Antibody variants against human RNA-binding protein 12 (RBM12)

Target, RBM12: FCVYLKGLPFEAENKHVIDFFKKLDIVEDSIYIAYGPNGKATGEGFVEFRNEADYKAALCRHKQYMGNRFIQVHPITK

Starting Fv, with heavy (HC) and light (LC) chains each numbered sequentially: VH: QVQLVQSGAEVKKPGASVKVSCKASGYTFTSYYMNWVRQAPRQGLEWMGMIQPSEDETNYAQKFKDRVTMTRDTSTSTVYMELSSLRSEDTAVYYCARSGWDTDDYYFDYWGQGTLVTVSS VL: DIVMTQTPLSLSVTPGQPASISCRSSESLLYSDGETYFYWYLHKPGQPPQLLIYLGSNRASGVPDRFSGSGSGTDFTLKISRVEAEDVGVYYCMQSMMLPYTFGGGTKVEIK

Here is the predicted structure of the unmutated complex.
């Protein structure tokens, strides 16, 4: 049960992803934040949820704020 | 039809607090942010913060973070903005304004009529 | 914070003549979804502000077609093809790309 993140803030870290999905049962070790060659976040990321209910709740947080920027939450197609 | 109705004008002394209400009707209250925007005399518009009524989540502009509290009552579809430690520069018209995040893309489509708050000795 | 800079500060326009208002943002308002989070509002005397233009160039419902918005990235323009008496007020640009939401300083439009 994985989601793809877009529009992450420039200084996003795992703690910001954890806080954004507070009250949901995330797989903390699954958190991935993409960085470019300059060491700065590209705005993309990934995280898993332990159950379907929390995964669906995570999708409902699409375009809600992480810090000062709203982010996109998309389902992953494998 | 969407309607936002605010509480009436207030006169306060410096150091006091004011609580302005905004009652929403004509839409699903918990599906939209409620924002507060003020305008001081001869000044521009200033965003103060917003509340997401379904999650009771707030985001405040840094300028107001220590003095503003936004709350809601979902049973009455009403949002409250309380501003404490009032100063003369807080004299302004305070507006509530609705915005969406998944359908309306973060613009203020409906506004309350405004509430004048006057802070004077 | 994203700074929104409007010019001019005021306009005095003969009825029926065009008007043009500029707004510049300190950062790009183009988001990764391809949308531009930029807006124009009109604040008429004695009324709450009203939305004119959303997402860069789209007219809000009920807004006359004499109003048009253009621009992208950091530079935006509102044009009124023929100014009418009902267009008097203060025009504000706004961004919702980042918190805090910020407005331009306003452009007062009057009829001379």
């Amino acid at each position: 049960f994985c989601v793809y993140l877009k529009g992450l803030p420039f200084e996003a870290e795992n703690k910001h992803v954890i806080d954004f999905f507070k009250k949901l049962d995330i797989v903390e070790d699954s958190i991935y934040i993409a960085y470019g060659p300059n060491g700065k976040a590209t705005g993309e990321g990934f995280v898993e949820f332990r159950n379907e209910a929390d995964y669906k709740a995570a999708l409902c947080r699409h375009k809600q704020y992480m810090g000062n920027r709203f982010i996109q939450v998309h389902p992953i197609t494998k | 039809q969407v309607q936002l109705v605010q509480s009436g004008a207030e006169v306060k002394k410096p150091g006091a607090s004011v609580k302005v209400s905004c009652k929403a009707s004509g839409y699903t209250f918990t599906s939209y942010y409620m924002n507060w925007v003020r305008q001081a005399p001869r000044q521009g518009l200033e965003w103060m913060g917003m509340i997401q009524p379904s999650e009771d989540e707030t985001n405040y502009a840094q300028k107001f973070k220590d003095r503003v509290t936004m709350t809601r009552d979902t049973s009455t579809s009403t949002v409250y903005m309380e501003l404490s430690s009032l100063r003369s520069e807080d004299t302004a018209v305070y507006y509530c304004a609705r915005s969406g995040w998944d359908t309306d893309d973060y613009y203020f489509d409906y506004w309350g009529q405004g509430t004048l708050v006057t802070v004077s000795s | 914070d994203i700074v929104m800079t409007q010019t001019p500060l005021s306009l005095s326009v003969t009825p029926g003549q065009p008007a043009s208002i500029s707004c510049r943002s300190s950062e790009s308002l183009l988001y990764s979804d391809g949308e531009t989070y930029f807006y124009w509002y009109l604040h008429k005397p004695g009324q709450p502000p009203q939305l004119l233009i959303y997402l860069g160039s789209n007219r809000a419902s009920g807004v006359p077609d004499r109003f048009s918005g253009s621009g992208s990235g950091t530079d935006f323009t509102l044009k009124i093809s023929r100014v009418e008496a009902e267009d008097v007020g203060v025009y504000y640009c706004m961004q919702s790309m980042m918190l805090p939401y910020t407005f331009g300083g306003g452009t007062k439009v009057e009829i001379k």

Every structure and every effect on binding described here is a computational prediction, not a measurement.

1. Problem: How does LC M97I, in CDR-L3, compare with the starting design, the initial reference? Solution: It ranks higher and becomes the reference. Like methionine, isoleucine only grazes target Arg69 and Phe70, while neighbouring LC Met98 gains contact with target Asn68. The stiffer, branched side chain may help shape the loop, but its own contacts do not explain the gain.

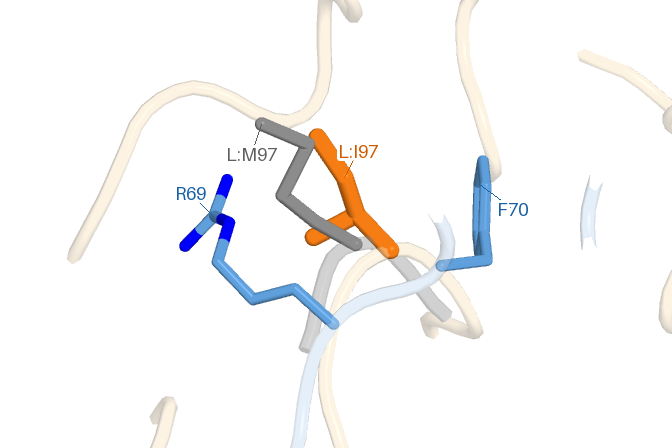
LC M97I beside target Arg69 and Phe70, with the old side chain gray, the new one orange and target residues blue. Only one of the repeated predictions is pictured each time, with dashes for its possible hydrogen bonds; a bond that most other predictions lack is treated as absent in the text.

2. Problem: What does HC Y106L do in CDR-H3? Solution: It is predicted to destabilize the complex greatly and is set aside. HC Tyr106 hydrogen-bonds to the backbone of target Lys63 and rests against target Tyr65 and Phe70. Leucine cannot be placed reliably, so its contacts are unknown, but losing the ring and hydroxyl is a plausible cause.

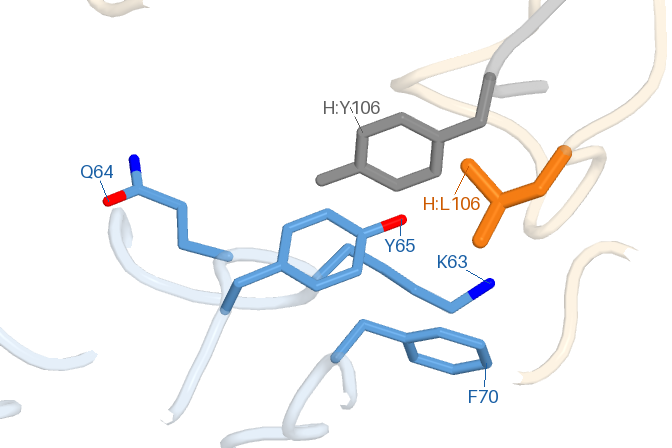
HC Y106L with target Lys63, Gln64, Tyr65 and Phe70.

3. Problem: What follows when HC Y33L/W101T replaces aromatics in CDR-H1 and CDR-H3? Solution: The ranking hardly moves, and the reference stays. HC Leu33 gives up tyrosine's contact with target Tyr65, and HC Thr101 merely brushes target His62 and Lys63, whereas tryptophan lies against Gln64. Salt bridges from HC Glu57 to target Lys22 and from LC Asp33 to target Lys63 disappear. A new one between LC Glu27 and target Arg69 may partly compensate.

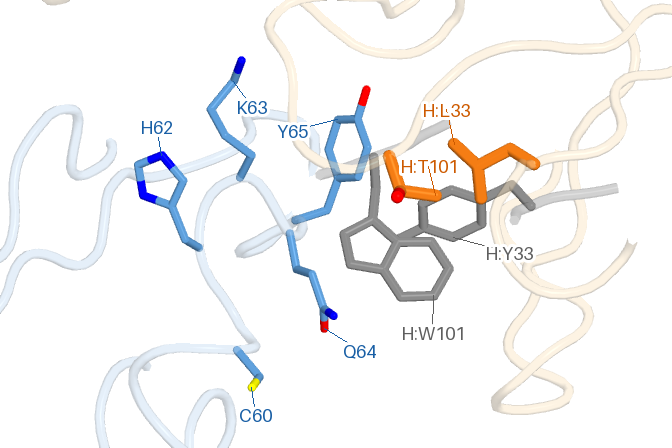
HC Y33L/W101T with target Cys60, His62, Lys63, Gln64 and Tyr65.

4. Problem: How does LC S32V/Y101V, in CDR-L1 and CDR-L3, fare? Solution: It ranks about level with the reference and is not kept. LC Val32 cannot make serine's hydrogen bond to target Gln72, and LC Val101 loses tyrosine's hydrogen bond and packing with target Tyr65. Gains elsewhere may offset this: HC Tyr33 engages target Gln64 and the Tyr65 backbone, and HC Glu55 pairs with target Arg61.

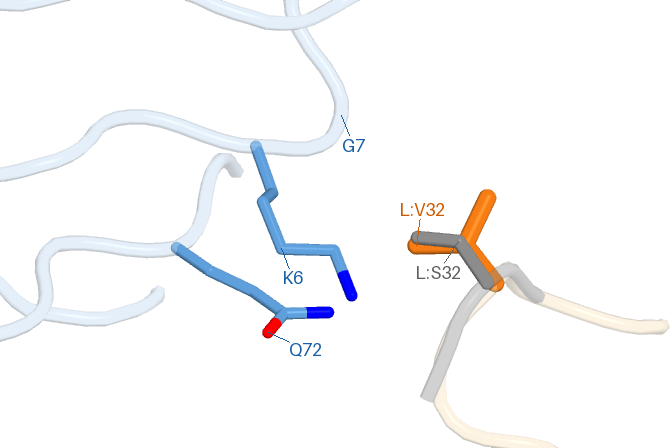
LC S32V with target Lys6, Gly7 and Gln72.

5. Problem: What is the effect of LC S32T/M98E, in the same loops? Solution: This variant is predicted to bind more tightly and becomes the reference. LC Thr32 preserves the hydrogen bond to target Gln72. LC Glu98 still lies against target Asn68 and turns methionine's packing with target Arg69 into a salt bridge. Charge pairing is a likely benefit, though neither edit is tested alone.

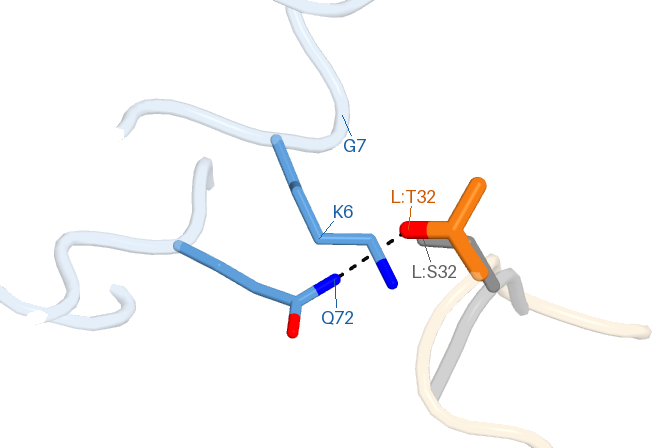
LC S32T with target Lys6, Gly7 and Gln72.

6. Problem: What happens when HC D104N removes a charge from CDR-H3? Solution: Expected affinity is essentially unchanged, so the reference stands. Aspartate's salt bridge to target Lys63 gives way to a hydrogen bond from the HC Asn104 backbone, and HC Tyr106 stops packing against that lysine. A negative charge seems dispensable here.

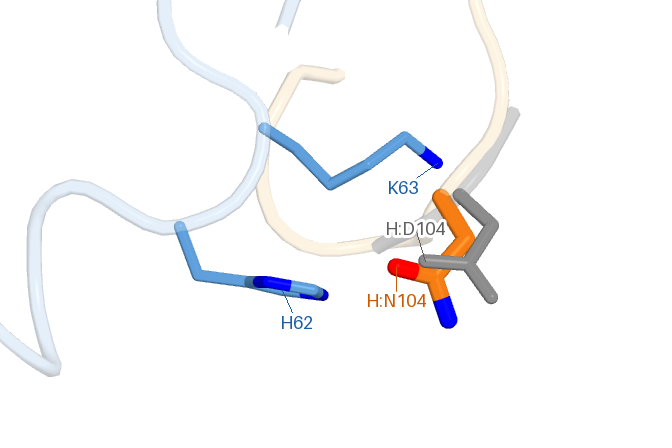
HC D104N with target His62 and Lys63.

7. Problem: Where does HC Y106I, in CDR-H3, rank? Solution: Far lower, and it is dropped. Isoleucine still touches target Lys63 and Phe70, but lacks tyrosine's bond to the Lys63 backbone and its contact with Tyr65. The links from LC Thr32 to target Gln72 and from LC Asp33 to target Lys63 also go. Despite new contacts by HC Tyr33 and Trp101, aliphatic bulk appears to be a poor substitute for a hydroxyl-bearing ring.

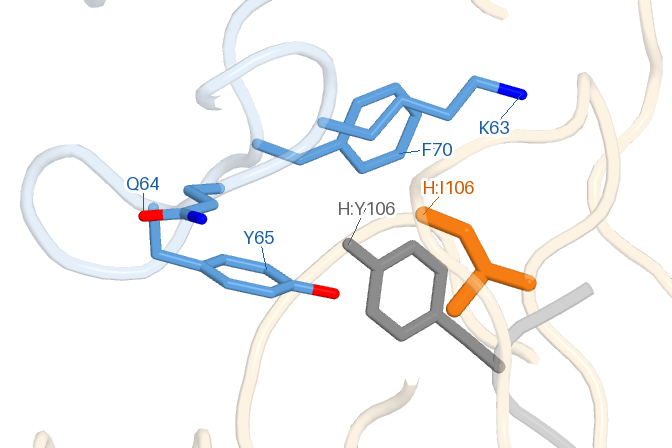
HC Y106I with target Lys63, Gln64, Tyr65 and Phe70.

8. Problem: What comes of exchanging rings in CDR-L1 with LC Y31H? Solution: The edit is expected to reduce affinity sharply and is not kept. Histidine retains the contacts with target Gly7 and Phe70, including the bond to the Phe70 backbone. However, it no longer reaches target Gln72, and LC Thr32 loses its bond there too. HC contacts also shift. The larger tyrosine ring may be what seats this loop.

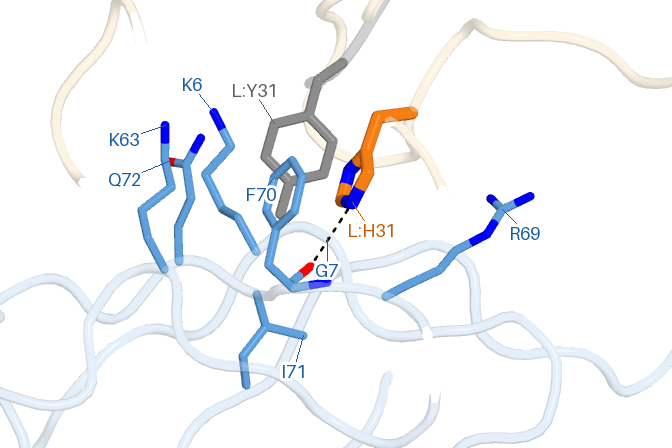
LC Y31H with target Lys6, Gly7, Lys63 and Arg69 through Gln72.

9. Problem: How does LC T32S/I97V, trimming side chains in CDR-L1 and CDR-L3, compare? Solution: It is predicted to bind much more weakly, leaving the reference in place. LC Ser32 loses threonine's hydrogen bond to target Gln72, and LC Asp33 parts from target Lys63. LC Val97 skims target Arg69 and Phe70 as isoleucine does, but no longer Asn68. Serine makes the Gln72 bond in earlier variants, so looser loop positioning may be responsible, and neither edit can be blamed alone.

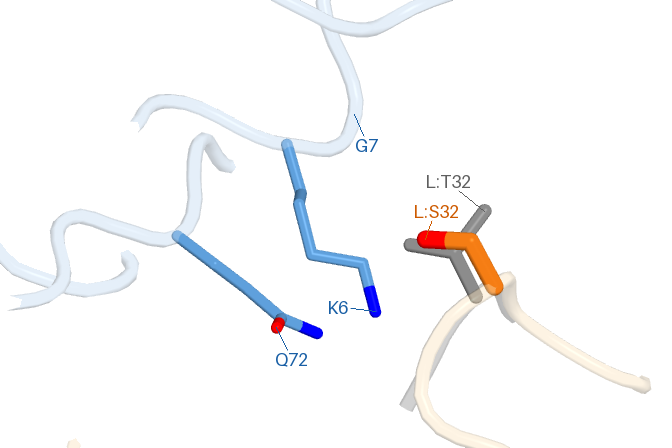
LC T32S with target Lys6, Gly7 and Gln72.

10. Problem: What does LC D33S do in CDR-L1? Solution: It ranks far lower and is discarded. Aspartate's salt bridge to target Lys63 is replaced by serine's contact with target Lys6 and hydrogen bond to Gln72. Across the interface, HC Tyr33 leaves target Tyr65 and HC Trp101 moves from target Gln64 to Lys63. Such distant changes suggest a less favorable overall pose.

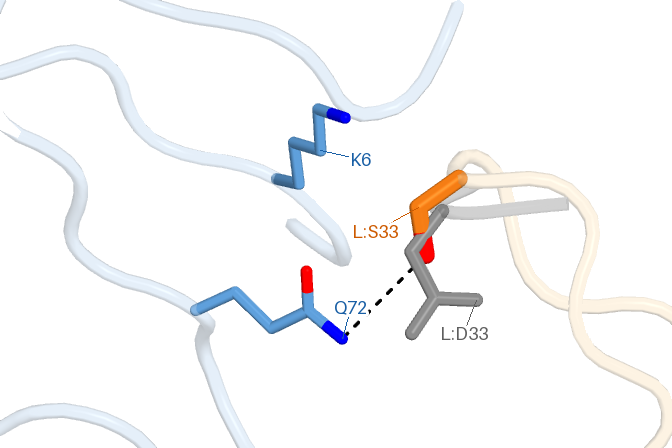
LC D33S with target Lys6 and Gln72, the old binder overlaid on the new pose.

11. Problem: What results when HC D104G removes a CDR-H3 side chain? Solution: The edit is predicted to stabilize the complex, and this variant becomes the reference. HC Gly104 bonds to target Lys63 through its backbone, while the salt bridges from HC Asp104 and LC Asp33 are lost. HC Trp101 gains backbone and side-chain hydrogen bonds to target Gln64, and LC Tyr37 replaces HC Tyr106 in packing against target Lys63. Asparagine makes the same backbone bond without benefit, so glycine's small size or flexibility probably lets the loop settle.

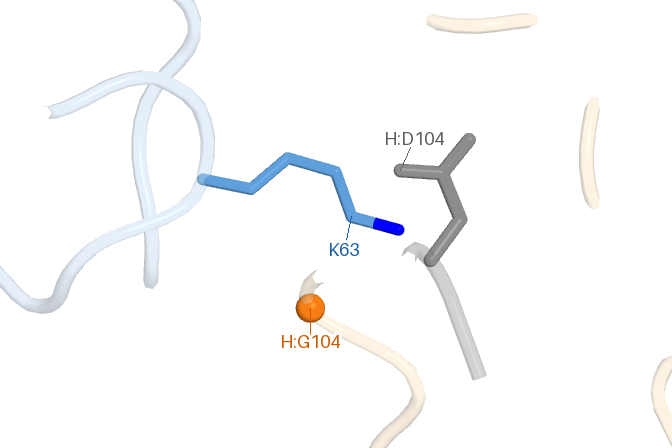
HC D104G with target Lys63, the old binder overlaid on the new pose.

12. Problem: How does HC W101Y/LC D33Y, in CDR-H3 and CDR-L1, fare? Solution: Much weaker binding is predicted, and the reference holds. HC Tyr101 keeps tryptophan's side-chain interactions with target Gln64 but not its backbone bond. Whereas LC Asp33 lightly touches target Lys63 and Gln72, tyrosine meets target Glu44 and bonds through its backbone to Lys6. LC Thr32 loses its bond to target Gln72, and LC Tyr37 releases target Lys63. Added bulk may displace CDR-L1, but the edits' effects cannot be separated.

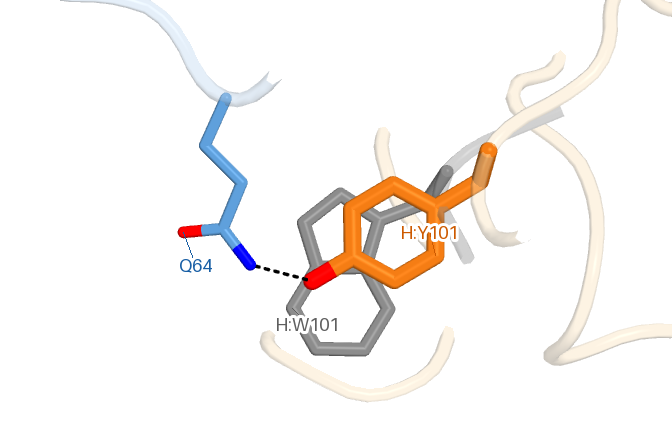
HC W101Y with target Gln64.

13. Problem: What does HC Y106I do now that HC Gly104 is nearby? Solution: It ranks lower and is not adopted. Isoleucine keeps contact with target Phe70 but loses Tyr65 and the bond to the Lys63 backbone. The hydrogen bonds from HC Trp101 and Gly104 vanish as well, suggesting that tyrosine helps organize CDR-H3. New polar contacts elsewhere apparently fall short of compensating.

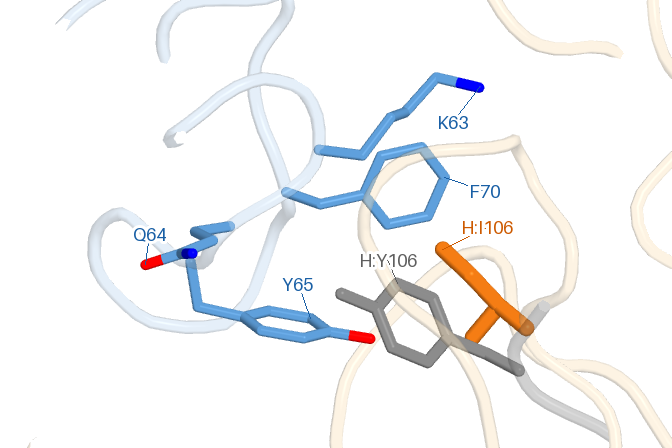
HC Y106I with target Lys63, Gln64, Tyr65 and Phe70.

14. Problem: What follows when LC D33E lengthens a CDR-L1 side chain while keeping its charge? Solution: A large drop in affinity is expected, so the reference stays. Aspartate only grazes target Lys63 and Gln72, whereas glutamate lies against target Gln72 and forms a salt bridge with Lys6. Meanwhile HC Trp101 loses its hold on target Gln64. Every replacement of LC Asp33 engages target Lys6, which may draw the antibody out of its favored pose.

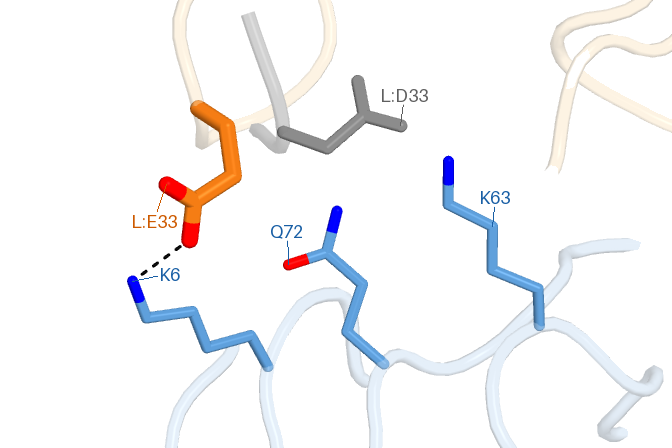
LC D33E with target Lys6, Lys63 and Gln72.

The best design overall is variant 11, carrying HC D104G and LC S32T/M97I/M98E. It ranks far higher than the start, and its interface is predicted with moderate confidence.

Final sequence: VH: QVQLVQSGAEVKKPGASVKVSCKASGYTFTSYYMNWVRQAPRQGLEWMGMIQPSEDETNYAQKFKDRVTMTRDTSTSTVYMELSSLRSEDTAVYYCARSGWDTGDYYFDYWGQGTLVTVSS VL: DIVMTQTPLSLSVTPGQPASISCRSSESLLYTDGETYFYWYLHKPGQPPQLLIYLGSNRASGVPDRFSGSGSGTDFTLKISRVEAEDVGVYYCMQSIELPYTFGGGTKVEIK

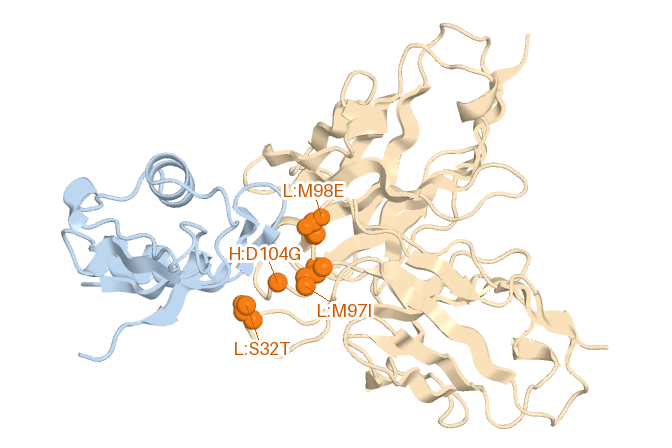
The final complex, with the target pale blue, the binder pale orange and side chains that differ from the start as orange spheres.

Against this target, the predictions favor tyrosines at HC 106 and LC 31, which combine packing around target Phe70 with hydrogen bonds to the target backbone. LC Tyr37 and Leu99 support them, though neither is varied. Also favored are glycine at HC 104, with HC Trp101 bonded to target Gln64, and isoleucine at LC 97. Threonine at LC 32, facing target Gln72, and glutamate at LC 98, facing target Arg69, are favored as a pair. HC Tyr33 and LC Tyr101, beside target Tyr65, seem more tolerant, at least within the combined edits tried.

The predictions disfavor aliphatic residues at HC 106, histidine at LC 31, and trimming LC 32 and 97 together. They also favor leaving aspartate at LC 33, even though its final contacts are faint and a replacement can offer new ones.